# Reshaping a helical minibinder against HypC/HupF

A methionine in an exposed-looking run of greasy loop residues was the most distinctive feature of this site on HypC/HupF, a hydrogenase assembly chaperone from Gammaproteobacteria. Both helices of a 66-residue minibinder converged on it. The structures and binding outcomes here are all predictions, with no measured affinities behind them.

The target: MCLGIPMQIKSINGLMARCEAKGVERDANLLMLMHEDLAVGDHIVVHLGRAIERVTAEDAATAWALYDEMLAAMDGGDGRHGGNGAAPDNLISPSREVPSERPQ

The starting binder: SHMSPAEARAAFKRRRKRKARRSRRGVKAKIEEMAANGMSDAMRRFLMRMADEQFDDRDRMIDAIP

In silico complex, binder last:
Amino acid sequence: MCLGIPMQIKSINGLMARCEAKGVERDANLLMLMHEDLAVGDHIVVHLGRAIERVTAEDAATAWALYDEMLAAMDGGDGRHGGNGAAPDNLISPSREVPSERPQ
Amino acid sequence: SHMSPAEARAAFKRRRKRKARRSRRGVKAKIEEMAANGMSDAMRRFLMRMADEQFDDRDRMIDAIP
Repeated sequence: MCLGIPMQIKSINGLMARCEAKGVERDANLLMLMHEDLAVGDHIVVHLGRAIERVTAEDAATAWALYDEMLAAMDGGDGRHGGNGAAPDNLISPSREVPSERPQ
Repeated sequence: SHMSPAEARAAFKRRRKRKARRSRRGVKAKIEEMAANGMSDAMRRFLMRMADEQFDDRDRMIDAIP
């Protein structure tokens, strides 16, 4: 499955960004978007620790609406888990060992 | 009338691939620009290799969309 998670840039340092979605912060490699003029507040799609696409706030909201529908279906089958509005760990980043965290 | 779901999915994948190709060219052009402004050749070669690797991974992920 080739799904990315929409996140908002909170800070940028070289080719790395600190990003946030649903109260969860993650680092993302910006190499694939280095030709773009990215700024704090911009929305990106993150997959496997890489920023793969820049998106509008509207696109991000639309993507999250779809993900929230999918998560509600899964949560209803198994969940008293109270993570309303919080992205599940499995969707955002299942691993801390991101291969491409070195910008240089 | 309109596109079948399979045709719509194929068209979506083609659009994503075209965008990825343009982005790959843009990133490589940016790396060349940085190299002309004083980046070492070793760093240029490293960034070029990493860019191709990441965009190749992206192409494979687009192809895998059902």

That methionine was the target's Met32, in a loop with Leu31, Met34 and His35. The target's strands added a pair of charges, Arg50 and Glu53. The binder's first helix lay along Met32, Met34 and His35 and offered Arg16 and Lys19 to Glu53, while its second helix covered Leu31, Met32 and Arg50. A script chose the changes, and each mutant was built on and compared with the incumbent, the best design up to that point.

## Glutamine 54 to glycine

Following the change of glutamine 54 to glycine, the complex was predicted to be far less stable. In the binder's second helix, Gln54 had rested against the target's Leu31, Met32 and Arg50, and without it the binder could not be placed reliably. Glycine removes the whole side chain and also favors helices poorly, so both packing and helix stability may have suffered. The starting design remained the incumbent.

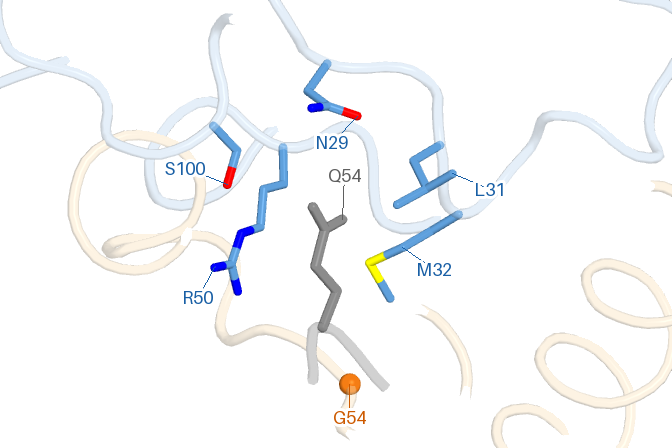
Glutamine 54 to glycine, laid onto the earlier pose near the target's Leu31, Met32 and Arg50, with the old side chain gray, the new residue orange and target residues blue. The close-ups each come from a single predicted structure, whose polar contacts are dashed; a bond that most other predictions lack is treated as absent in the text.

## Methionine 50 to glutamate

One would expect the methionine 50 to glutamate mutant to bind much more tightly than the incumbent. This second-helix position only grazed the target's Leu31, before and after. The binder shifted, and its Met61 lost contact with the target's Cys2, but none of that explains so large a gain. Glutamate may simply have suited the edge of the interface, or this arginine-rich binder, better than methionine did. Glu50 was carried forward.

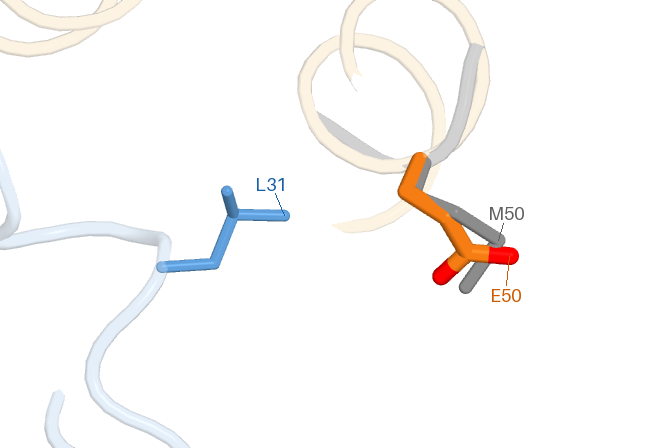
Methionine 50 to glutamate beside the target's Leu31, with the old binder laid onto the new pose.

## Lysine 19 to alanine

The way I saw it, lysine 19 to alanine was a predicted loss for binding. From the first helix, Lys19 had lain against the target's Glu53 and formed a salt bridge with it. Alanine made no lasting contact, and the binder moved. It has neither the reach nor the charge to pair with a carboxylate, which probably accounted for the loss. Lys19 stayed.

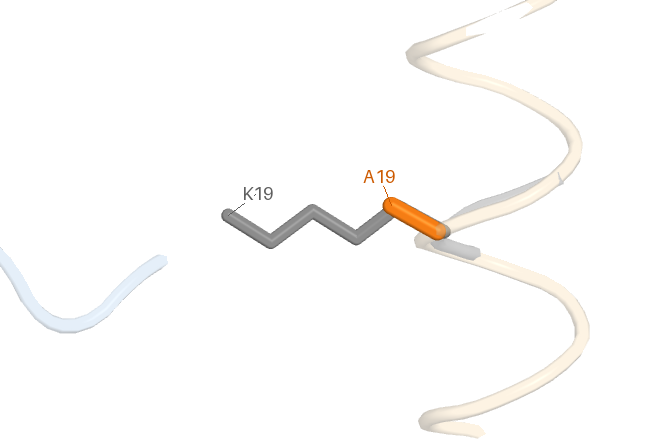
Lysine 19 to alanine, with the old binder laid onto the new pose and no target residue close enough to draw.

## Lysine 30 to arginine and alanine 64 to isoleucine

Changing lysine 30 to arginine and alanine 64 to isoleucine seemed to hurt badly in the prediction. Lys30, in the first helix, had leaned on the target's Met34 and His35, while Ala64, late in the second, had no consistent target contact. The mutant gave no trustworthy docking. Arginine keeps the charge but has a broader tip, and branched isoleucine fits helices less well than alanine, so either could have been responsible. Neither was kept.

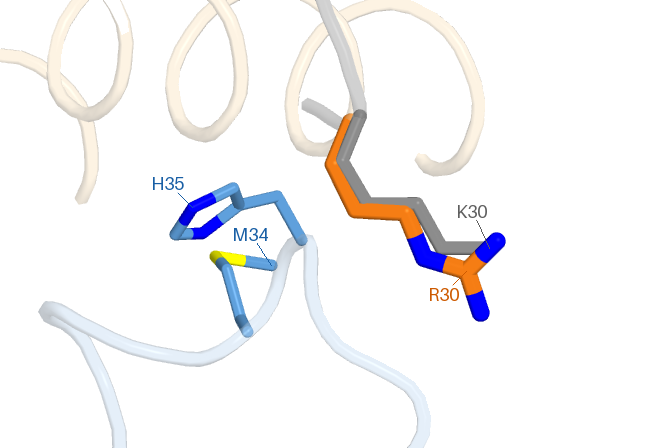
Lysine 30 to arginine beside the target's Met34 and His35.

## Lysine 30 to glycine

My read on lysine 30 to glycine was a probable large loss in predicted affinity. The contacts with the target's Met34 and His35 gave way to an uncertain placement of the whole binder. Lysine's long hydrocarbon stem can pack much like a nonpolar side chain, and glycine presumably took that surface away while loosening the helix. The incumbent stood.

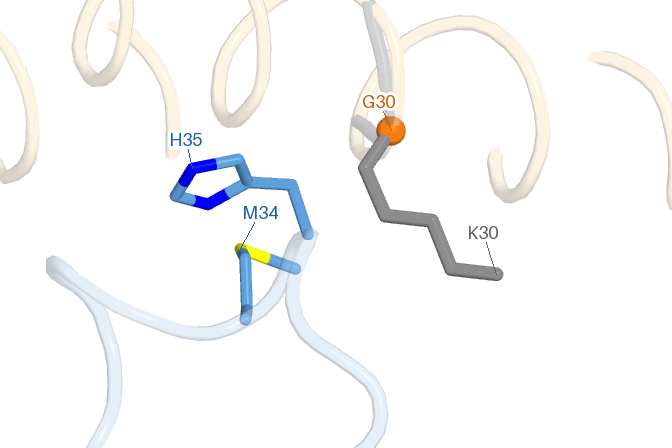
Lysine 30 to glycine, laid onto the earlier pose near the target's Met34 and His35.

## Leucine 47 to tyrosine

Bearing tyrosine in place of leucine 47, the binder was predicted to hold the target more strongly. From the second helix, leucine had only brushed the target's Leu15 and Leu31. Tyrosine settled against both as the binder adjusted its position. The longer, flat ring probably closed a gap to these nonpolar side chains. Tyr47 joined Glu50 in the incumbent.

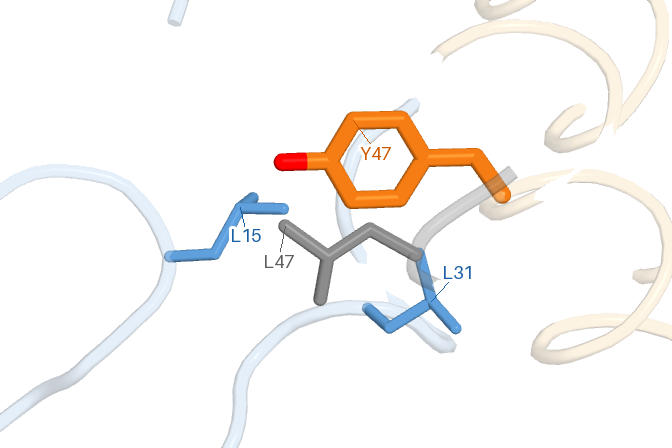
Leucine 47 to tyrosine beside the target's Leu15 and Leu31.

## Arginine 9 to glutamine and isoleucine 31 to arginine

With arginine 9 changed to glutamine and isoleucine 31 to arginine, the modelled complex was much less stable. Both sat in the first helix, where Arg9 had no regular target partner and Ile31 lay against the target's Met34. No convincing binding arrangement emerged. Putting a charge into a hydrophobic contact was the likelier cause, although the pair was not separated. Both changes were dropped.

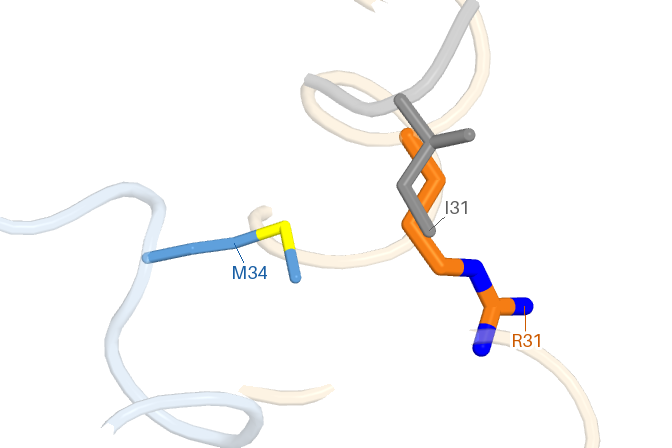
Isoleucine 31 to arginine beside the target's Met34.

## Arginine 9 to tyrosine and aspartate 57 to leucine

A mutant combining arginine 9 to tyrosine with aspartate 57 to leucine would be expected to bind far more weakly. Asp57, in the second helix, had formed a salt bridge with the target's Arg50, and the mutant's position on the target was unresolved. Leucine cannot answer that charge. Still, Arg9 had now been replaced in both of the last two mutants, so it may have mattered despite having no steady contact. The incumbent was unchanged.

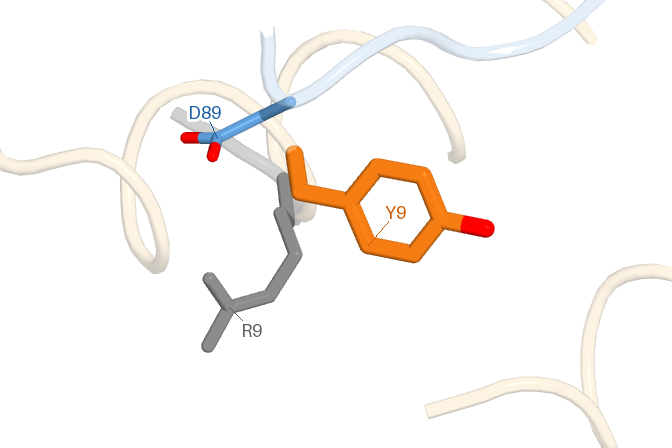
Arginine 9 to tyrosine, laid onto the earlier pose near the target's Asp89.

## Valine 27 to alanine and aspartate 57 to asparagine

I took valine 27 to alanine with aspartate 57 to asparagine as a heavy loss for predicted binding. Val27, in the first helix, had nestled among the target's Met32, Met34 and His35. Again the binder found no dependable placement. Alanine would fill less of that hollow, and asparagine keeps aspartate's shape but lacks the charge that paired with the target's Arg50. Either could have done the damage, and neither was retained.

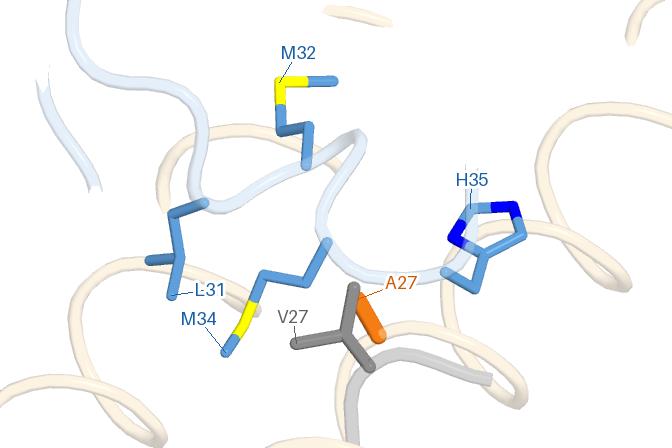
Valine 27 to alanine near the target's Leu31, Met32, Met34 and His35.

## Phenylalanine 46 to lysine and arginine 58 to leucine

Changing phenylalanine 46 to lysine and arginine 58 to leucine appeared to help computed binding. Both were in the second helix. Position 46 had no sustained target contact with either residue, while Leu58 met the target's Met32 as Arg58 had. The binder shifted, and its Tyr47 no longer pressed on the target's Leu31.

Arg58's original salt bridge to the target's Glu53 was already absent in the incumbent, so leucine may have been the more natural partner for a methionine. Lysine may also have suited an outward-facing position better than phenylalanine. The credit could not be divided, and both were carried forward.

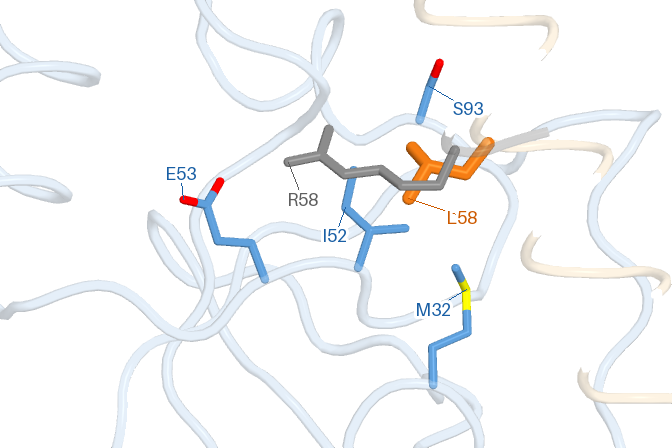
Arginine 58 to leucine near the target's Met32, Ile52 and Glu53.

## Tyrosine 47 to valine and phenylalanine 55 to alanine

My reading of tyrosine 47 to valine with phenylalanine 55 to alanine was a likely steep fall in modelled affinity. The binder's Tyr47 had covered the target's Leu15, whereas valine only skimmed Leu31. Phe55, also in the second helix, had sat firmly on the target's Met32, which alanine scarcely reached. The binder's Leu58 left Met32 for Ile52, while its Arg16 and Glu50 gained packing against the target's Glu53 and Leu31, respectively. These contacts apparently could not make up for the missing rings, and the incumbent stayed.

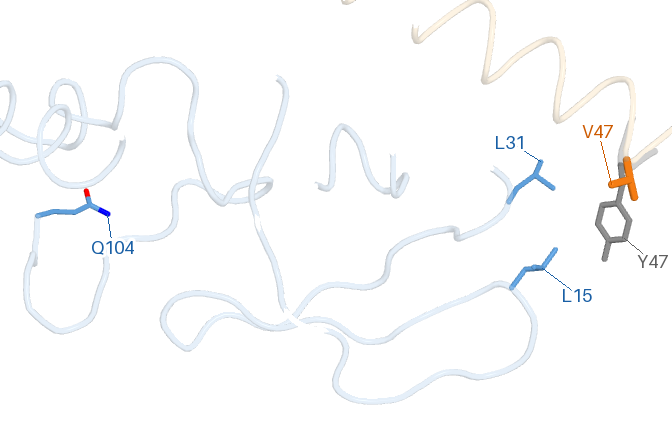
Tyrosine 47 to valine near the target's Leu15 and Leu31.

## Glutamine 54 to phenylalanine and phenylalanine 55 to tyrosine

Carrying glutamine 54 to phenylalanine and phenylalanine 55 to tyrosine, the binder was predicted to bind far less strongly. Both original residues had met the target's Met32, with Gln54 also reaching Leu31 and Arg50. The mutant could not be docked with any assurance. A rigid ring at 54 may have crowded the site, or the hydroxyl at 55 may have lacked room or a polar partner. Both were set aside.

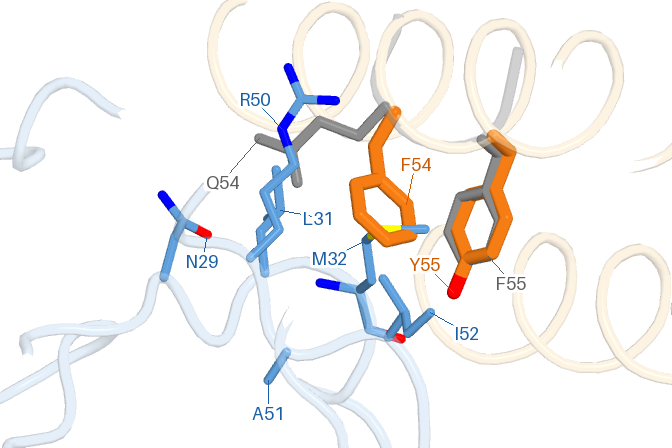
Glutamine 54 to phenylalanine and phenylalanine 55 to tyrosine, laid onto the earlier pose near the target's Leu31, Met32 and Arg50.

## Alanine 51 to serine

After alanine 51 was changed to serine, the complex was predicted to be about equally stable. Either residue, in the second helix, made only glancing contact with the target's Leu31. Elsewhere the binder's Arg16 gained a hydrogen bond to the backbone of the target's Ile52, without evident benefit. The position seemed too lightly engaged for a hydroxyl to matter, and Ala51 stayed.

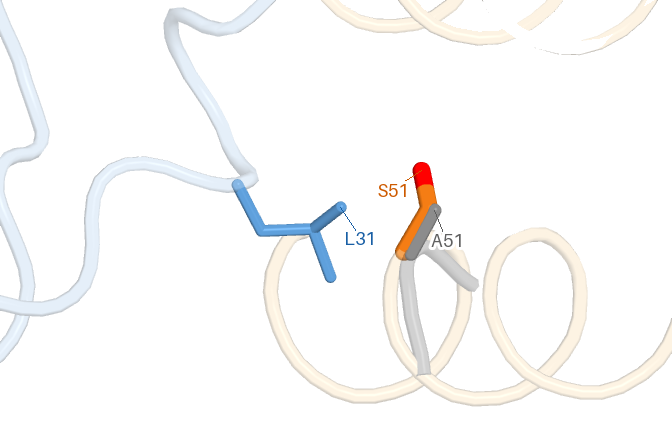
Alanine 51 to serine beside the target's Leu31.

## Lysine 30 to asparagine and methionine 61 to alanine

One would expect lysine 30 to asparagine with methionine 61 to alanine to weaken binding. Asn30 preserved the contacts with the target's Met34 and His35, suggesting that this position needed a side chain more than a charge. In the second helix, Met61 had lain against the target's Leu3 and His47, and alanine hardly reached them. That lost packing was the more visible explanation, though it was not tested alone. The incumbent was retained.

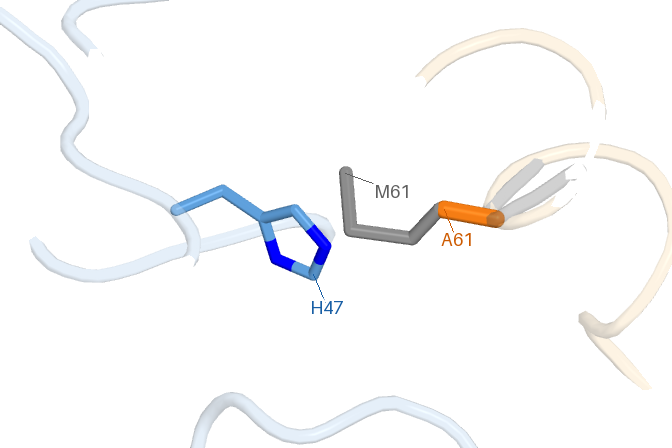
Methionine 61 to alanine beside the target's His47, with the old binder laid onto the new pose.

## Glycine 26 to alanine

To my eye, glycine 26 to alanine was a non-event for predicted binding. The added methyl in the first helix turned a faint contact with the target's His35 into real packing. Alanine also generally favors helices, but any benefit was apparently too small to show. Gly26 remained.

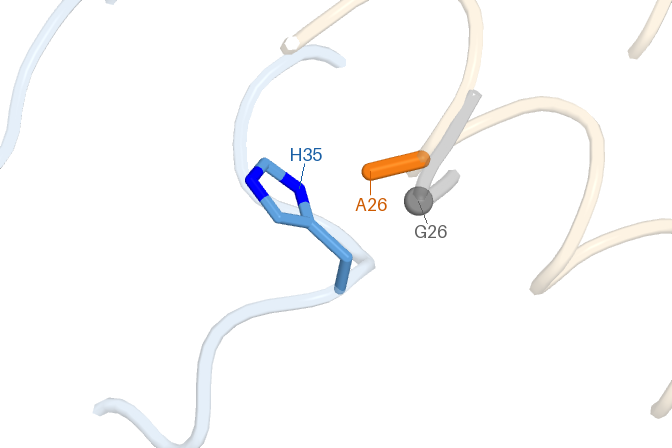
Glycine 26 to alanine beside the target's His35.

## Alanine 51 to methionine

Changing alanine 51 to methionine seemed to do next to nothing to computed binding. Despite its length, methionine only grazed the target's Leu31, as alanine and serine had. The side chain probably had open space around it and little to grip. The change was not adopted.

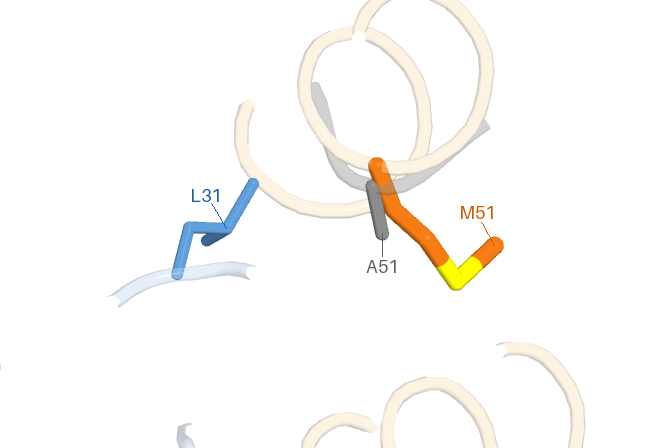
Alanine 51 to methionine beside the target's Leu31.

## Lysine 19 to methionine and phenylalanine 55 to histidine

I read lysine 19 to methionine with phenylalanine 55 to histidine as a probable loss in predicted affinity. Met19 gave up the salt bridge to the target's Glu53 and kept only a light touch. His55 still lay on the target's Met32, but the binder's Leu58 lost its contact there. The binder's Ser23 gained a hydrogen bond to the Met32 backbone, and its Tyr47 regained the target's Leu31. The missing charge echoed the alanine result at 19, although the more polar ring at 55 may have contributed. Neither change was kept.

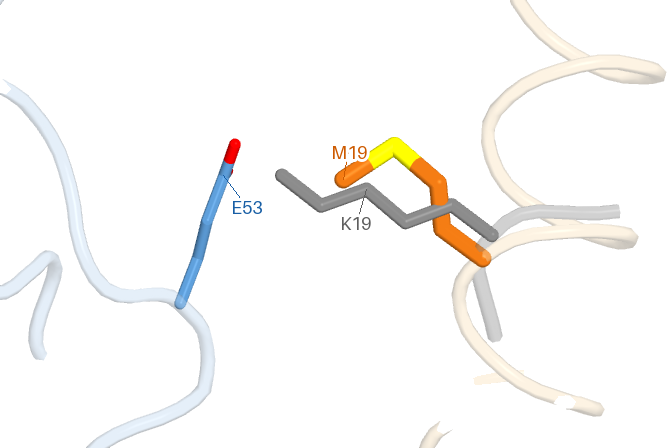
Lysine 19 to methionine beside the target's Glu53.

## The resulting design

The best design carried phenylalanine 46 to lysine, leucine 47 to tyrosine, methionine 50 to glutamate and arginine 58 to leucine, all in the second helix. It was predicted to bind far better than the start, with a confidently modelled interface.

Its sequence: SHMSPAEARAAFKRRRKRKARRSRRGVKAKIEEMAANGMSDAMRRKYMREADEQFDDLDRMIDAIP

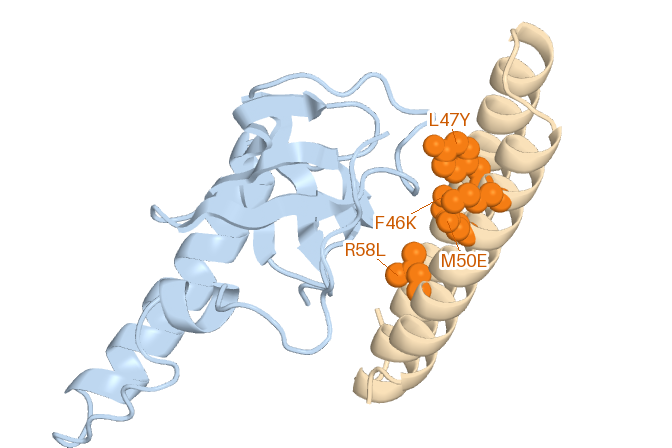
The whole final complex, with the target pale blue, the binder pale orange and the side chains that differ from the start as orange spheres.

## What this target wants from a binder

The predictions favored close, mostly nonpolar packing around the target's Met32 and Met34. The binder supplied it with aliphatic Val27, Ile31, Met34 and Leu58, aromatic Phe55, and the flexible side chains of Lys30 and Gln54. Farther out, they favored a large ring at binder position 47 for the target's Leu15 and, less certainly, a long nonpolar residue at 61 for Leu3 and His47.

They also favored complementary charges: the binder's Arg16 and Lys19 facing the target's Glu53, and its Asp57 facing Arg50. Of these, only Lys19 was tested alone. Glutamate at binder position 50 was strongly preferred to methionine for reasons the contacts did not reveal, while positions 26 and 51 tolerated the replacements tried.

The clearest things to avoid were glycine at binder positions 30 and 54 and loss of the positive charge at 19. The paired changes also argued, more tentatively, against shrinking the hydrophobic contacts, putting a charge at 31, neutralizing 57 or crowding the target's Met32 with bulkier rings.